# Designing a minibinder for a PIN domain protein

The target is a PIN domain-containing protein from Actinomycetes.

Target sequence: MARRVKGRNTPPEAAFPTPLFVLDAQPFSLLGEDDPRIVARIAVARQEGFVPAISAVTLAEVRRAGEVGRRLAWQRSCLTVVPASEEVADLAARLLEDAGLDGHECVVGALVVATAAIGSGPAKVTSSDASHVPKLIAAAKLRRASPLGWVPI

Starting binder: GEEEMVRKLDEILENEKTYEELLLEVAKLYIEVMREPMEEFLKKYDEIEKENPGDEELIAKKIRELAAEYHAKNADMMKVWDKHSSKVFKEFLQ

All structures and effects on binding here are computed by a structure prediction model, not measured.

## 1. I31K+F89D

Problem: Binder Ile31 touches target Asp34, Pro36 and Val39, while binder Phe89 rests on target Gln47. What does I31K+F89D do?

Solution: The mutant is predicted to bind worse, so the starting design stays. Lys31 loses Pro36, Asp89 makes no lasting contact, and the binder shifts, bringing its Arg64 near target Arg76. Lost packing and charge repulsion may both contribute.

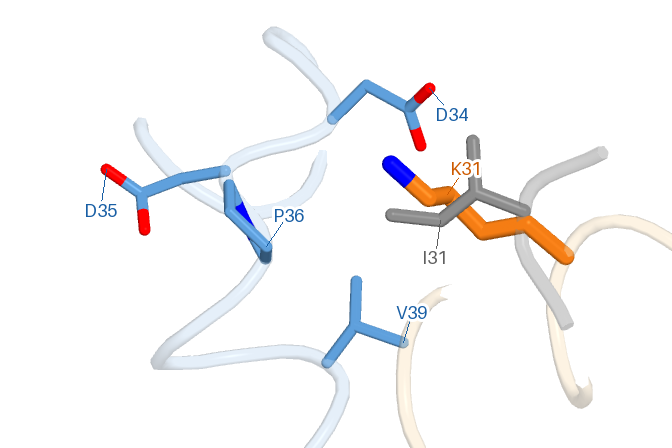
I31K beside target Asp34, Pro36 and Val39, with the old side chain gray, the new one orange and target residues blue. Throughout, dashed lines are the polar contacts of just the one model drawn; only those that persist from model to model count as bonds in the text.

## 2. Y30R+L42K

Problem: On binder helix 2, Tyr30 meets target Val39, and Leu42 meets target Arg70 and Arg71. How does Y30R+L42K fare?

Solution: The predicted effect is positive, making this the best design so far. Arg30 only grazes Val39, while Lys42 forms a salt bridge with target Glu67, though near the positive Arg71. The bridge may help, but neither mutation is tested alone.

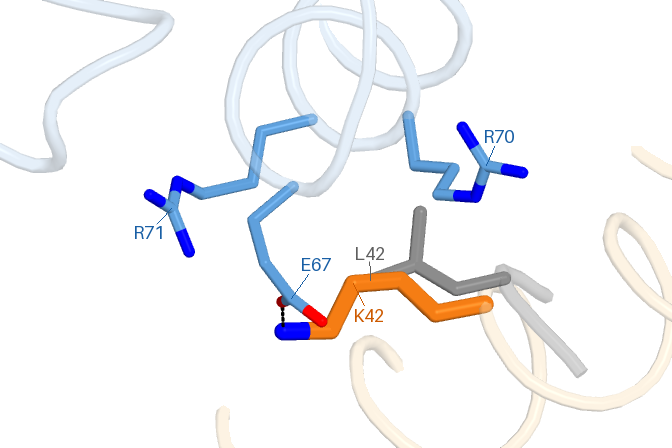
L42K with target Glu67, Arg70 and Arg71.

## 3. K28L+F89H

Problem: Binder Lys28 lies against target Pro36, and binder Phe89 now touches target Ala43 and Gln47. What follows from K28L+F89H?

Solution: This pair is predicted to bind far worse and is dropped. Leu28 keeps Pro36, while His89 hydrogen-bonds to Gln47 but leaves Ala43. Nonpolar packing at position 89 may matter, although so small a change hardly explains the size of the loss.

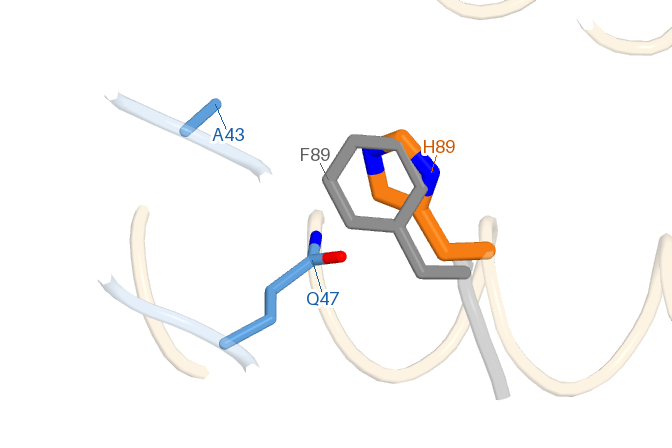
F89H with target Ala43 and Gln47.

## 4. A27Y+Y70V

Problem: Binder Ala27 nestles among target Pro36, Val39 and Ala40, and Tyr70, on binder helix 3, touches target Trp74. What happens with A27Y+Y70V?

Solution: The predicted effect is negative, and neither is kept. Val70 still reaches Trp74, but Tyr27 now meets target Val39, Ile42 and Ala43, and binder Leu24 and Lys28 lose Pro36. The ring may be too bulky for alanine's place.

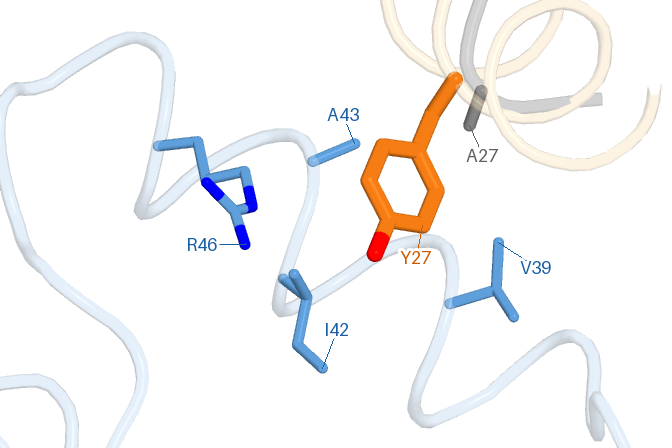
A27Y with target Val39, Ile42, Ala43 and Arg46, the old binder overlaid on the new pose.

## 5. Y70I

Problem: Binder Tyr70 leans on target Trp74. What does Y70I, trading the ring for a branched side chain, do alone?

Solution: It is predicted to bind better and joins Y30R+L42K in the best design so far. Ile70 keeps Trp74, which gains contact with binder Pro37 and loses binder Met34. A compact side chain may fit the tryptophan more comfortably, though the contacts leave this open.

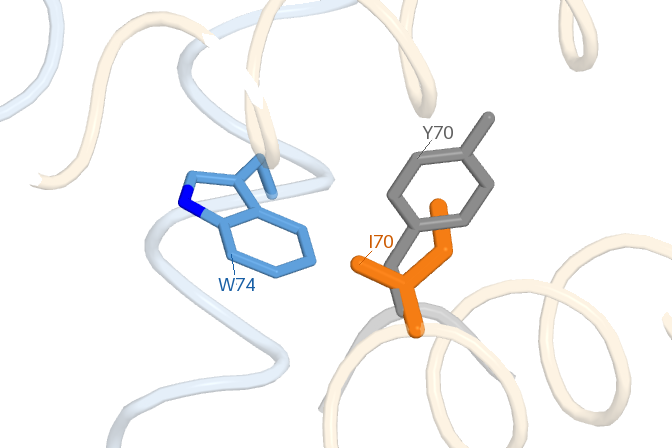
Y70I with target Trp74.

## 6. Y45D

Problem: Binder Tyr45 lies against target Arg70 and Ala73. How does Y45D, placing an acid beside the arginine, turn out?

Solution: The mutant is predicted to bind worse, so tyrosine stays. Asp45 touches Arg70 without a salt bridge and no longer reaches Ala73. The ring's broad surface seems more useful here than a negative charge.

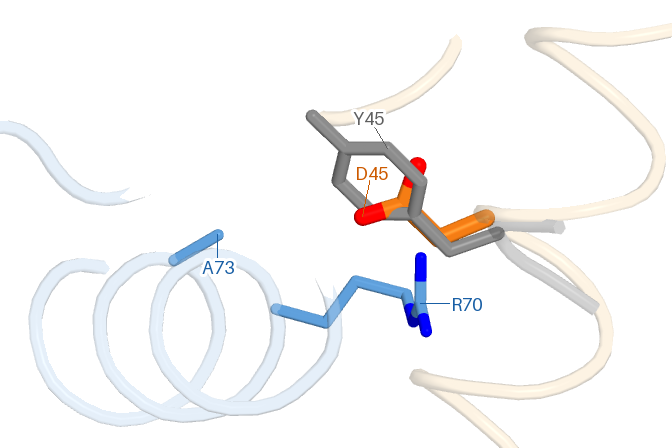
Y45D with target Arg70 and Ala73.

## 7. L24K+H71S

Problem: Binder Leu24 touches target Pro36 and Arg37. Binder His71 contacts target Trp74, Ser77 and Cys78, hydrogen-bonding to Ser77's side chain and backbone. What does L24K+H71S bring?

Solution: The predicted effect is strongly negative, and both are discarded. Lys24 has no stable partner, and Ser71 merely brushes Trp74, without either hydrogen bond. Contacts lost at either site could be responsible.

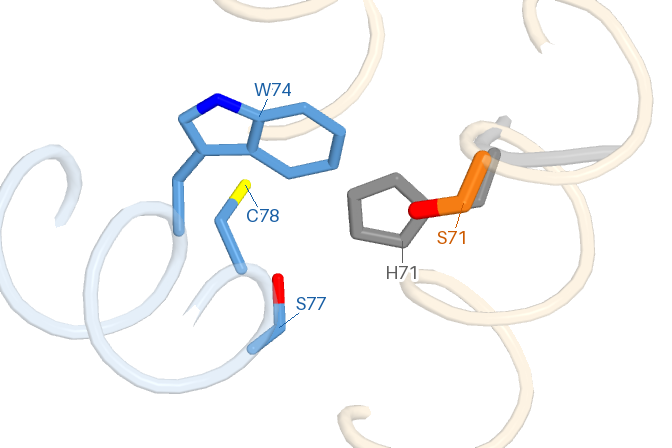
H71S with target Trp74, Ser77 and Cys78.

## 8. K28F

Problem: Binder Lys28 touches target Pro36, and aromatic rings often stack on proline. What is the effect of K28F?

Solution: Lysine stays, because the mutant is predicted to bind worse. Phe28 keeps Pro36 but finds no new partner, while binder Leu24 loses target Arg37. The ring may disturb neighboring packing.

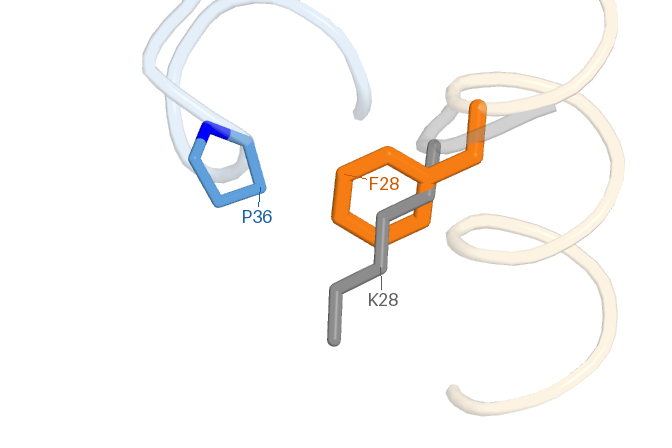
K28F with target Pro36.

## 9. I31H+Y45E

Problem: Binder Ile31 covers target Asp34, Pro36 and Val39, and binder Tyr45 covers target Arg70 and Ala73. How does I31H+Y45E compare?

Solution: It is predicted to bind far worse and is set aside. The model cannot place the binder reliably, so there are no contacts to interpret. Either more polar side chain could be at fault.

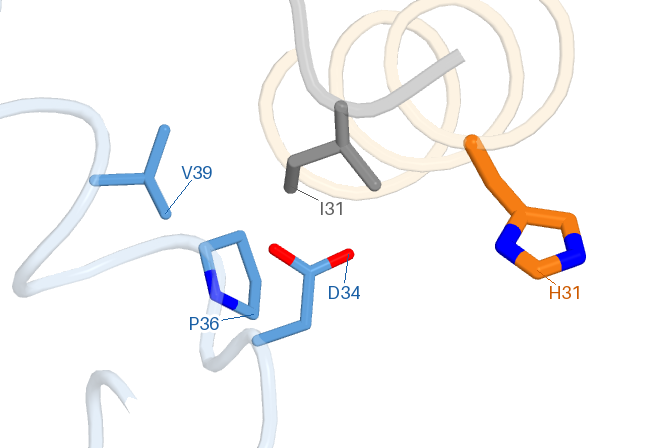
I31H with target Asp34, Pro36 and Val39.

## 10. Y45E

Problem: What does Y45E do by itself, replacing the binder ring that rests on target Arg70 and Ala73?

Solution: The predicted effect is large and negative, so Tyr45 remains. Again no trustworthy pose emerges. This mutation could account for the previous result without I31H, and the two acids together suggest that the ring's packing matters.

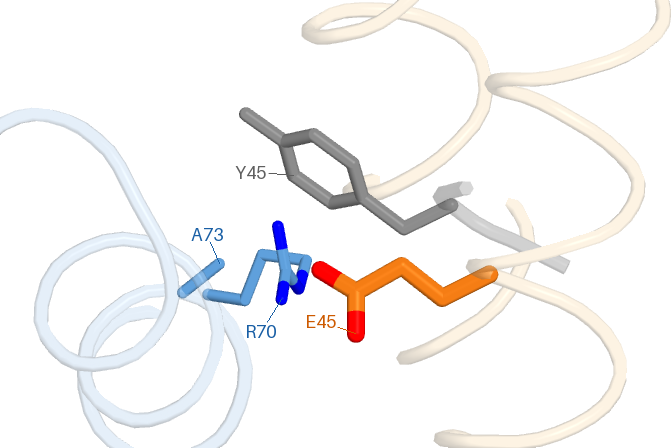
Y45E with target Arg70 and Ala73.

## 11. L24F+K42Y

Problem: Binder Leu24 meets target Pro36 and Arg37, while binder Lys42 bridges to target Glu67 and touches Arg70. What comes of L24F+K42Y?

Solution: The pair is predicted to bind worse and is not kept. Tyr42 lies on target Arg70 and Arg71 without the bridge. Phe24 makes no consistent contact, and binder Ala27 and Lys28 lose Pro36, suggesting that added bulk loosens this end of helix 2.

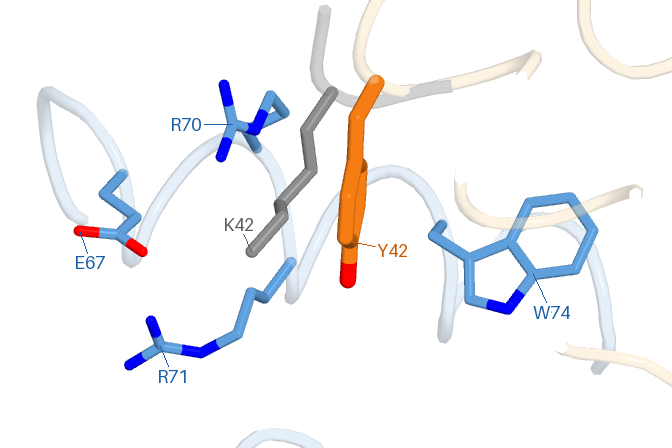
K42Y with target Glu67, Arg70, Arg71 and Trp74.

## 12. M38Y+K42M

Problem: Binder Met38 sits against target Arg71 and Trp74, one turn from binder Lys42 and its bridge to target Glu67. What about M38Y+K42M?

Solution: A strongly negative predicted effect rules it out. Tyr38 keeps both partners, and Met42 touches Glu67 but cannot form a salt bridge. Farther away, binder Ala27 and Ile31 lose target Pro36, perhaps because the helix sits differently.

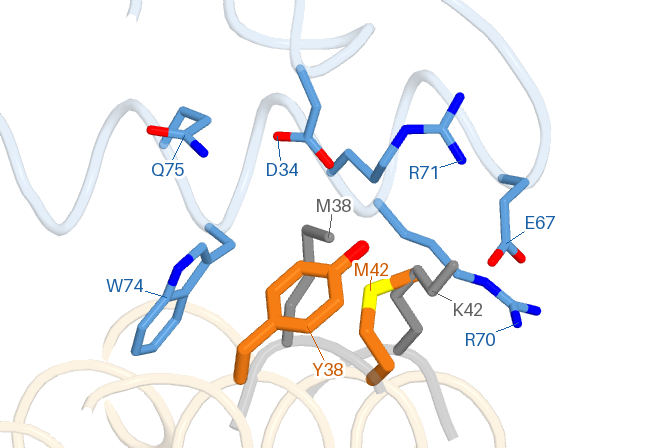
M38Y+K42M with target Glu67, Arg70, Arg71 and Trp74.

## 13. A27Y+K42Q

Problem: Binder Ala27 fits against target Pro36, Val39 and Ala40, and binder Lys42 pairs with target Glu67. Where does A27Y+K42Q lead?

Solution: This mutant is predicted to bind far worse and is dropped. Gln42 touches only target Arg70. Tyr27 hydrogen-bonds to the backbone of target Asp34 but leaves Ala40, and binder Lys28 and Ile31 lose Pro36. Crowding at position 27 is again plausible, though not isolated.

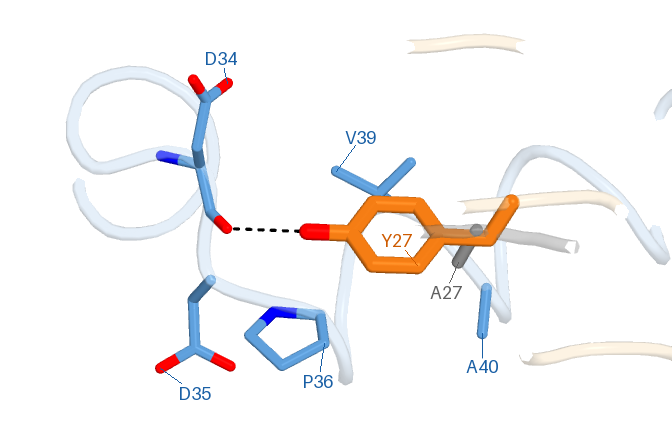
A27Y with target Asp34, Pro36, Val39 and Ala40.

## 14. K42L+E49A

Problem: Binder Lys42 and Glu49 form salt bridges with target Glu67 and Arg70, respectively. What happens when K42L+E49A removes both charges?

Solution: The predicted effect is roughly neutral, and the best design so far stands. Leu42 rests on target Arg70 and Arg71, Ala49 loses contact, and binder Glu39 no longer sits near Glu67. Either the bridges add little, or packing and reduced repulsion offset their loss.

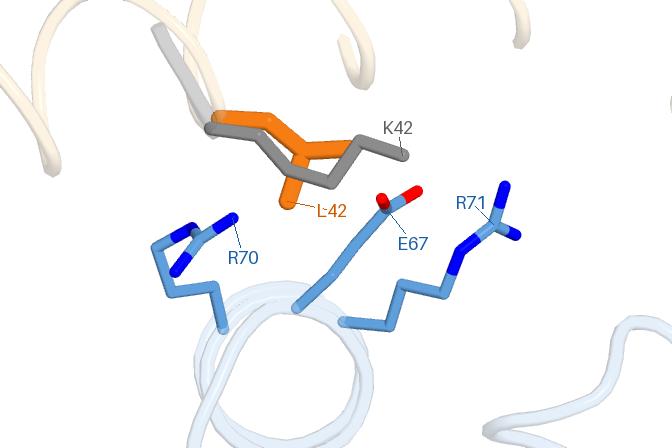
K42L with target Glu67, Arg70 and Arg71.

## 15. A27Y+H71L

Problem: Binder Ala27 faces target Pro36, Val39 and Ala40, while binder His71 hydrogen-bonds to target Ser77. How does A27Y+H71L fare?

Solution: It is predicted to bind far worse, and neither mutation is kept. The binder's placement is too uncertain to read contacts. Leucine cannot make histidine's hydrogen bonds and tyrosine may crowd its site, so both could contribute.

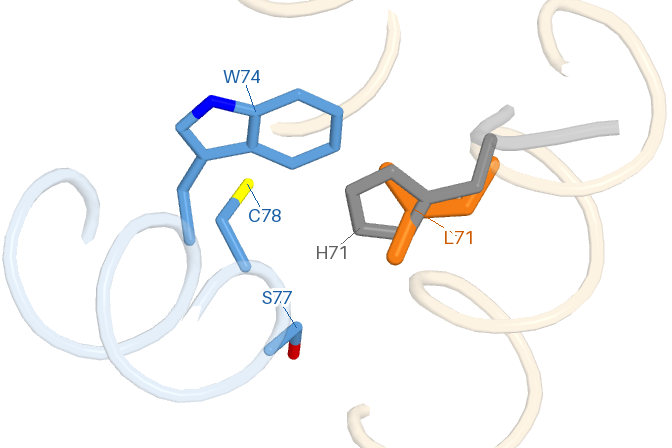
H71L with target Trp74, Ser77 and Cys78.

## 16. L23A+R30Y

Problem: Binder Leu23 touches target Val44, and binder Arg30 now sits near target Arg46. What does L23A+R30Y, which restores the original tyrosine, do?

Solution: The predicted effect is positive, and both are kept. Ala23 only skims target Ala40 and Val44, while binder Tyr19 gains contact with Val44. Tyr30 rests on target Val39 again, and the two arginines no longer face each other. New packing or relieved repulsion could explain the gain.

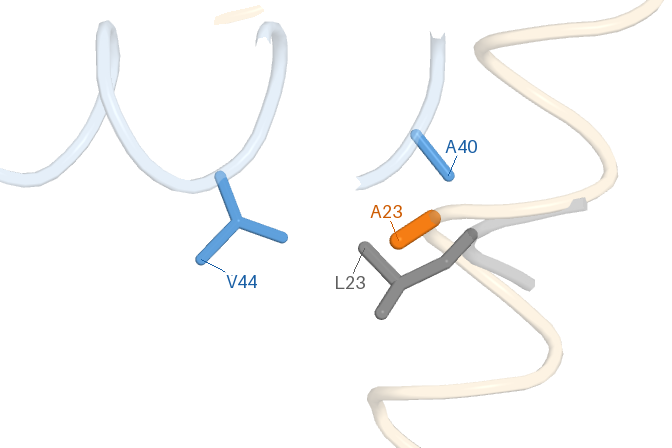
L23A with target Ala40 and Val44.

## What the predictions favor

The best design overall carries L23A+L42K+Y70I and is predicted to bind far better than the start, with a confidently modelled interface.

Final binder: GEEEMVRKLDEILENEKTYEELALEVAKLYIEVMREPMEEFKKKYDEIEKENPGDEELIAKKIRELAAEIHAKNADMMKVWDKHSSKVFKEFLQ

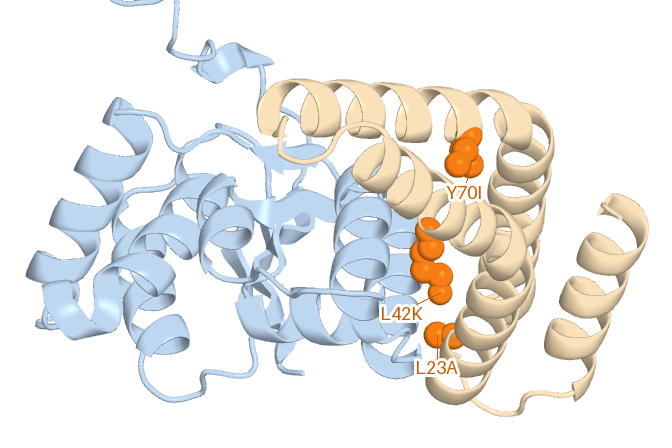
The final complex, with the target pale blue, the binder pale orange and side chains that differ from the start as orange spheres.

The predictions favor largely nonpolar packing on two target patches. Around target Pro36, Val39 and Val44, the binder uses Tyr19, Leu24, Tyr30 and Ile31, with small alanines at 23 and 27. Nearby, binder Ser86 hydrogen-bonds to target Gln47, and the binder's Phe89 ring lies against it.

Around target Trp74, the favored binder supplies hydrophobic Met34, Pro37, Met38, Phe41 and Ile70, the last preferred over tyrosine. Binder His71 adds hydrogen bonds to target Ser77, and binder Tyr45 lays a ring on target Arg70 and Ala73. Binder Lys42, Asp46 and Glu49 form salt bridges, though those at 42 and 49 can be exchanged together at little predicted cost.

The clearest things to avoid in the binder are acids at 45 and phenylalanine at 28. Paired mutations also argue, less directly, against bulky rings at 24, 27 and 38, polar or charged side chains at 24, 31 and 89, and replacing His71.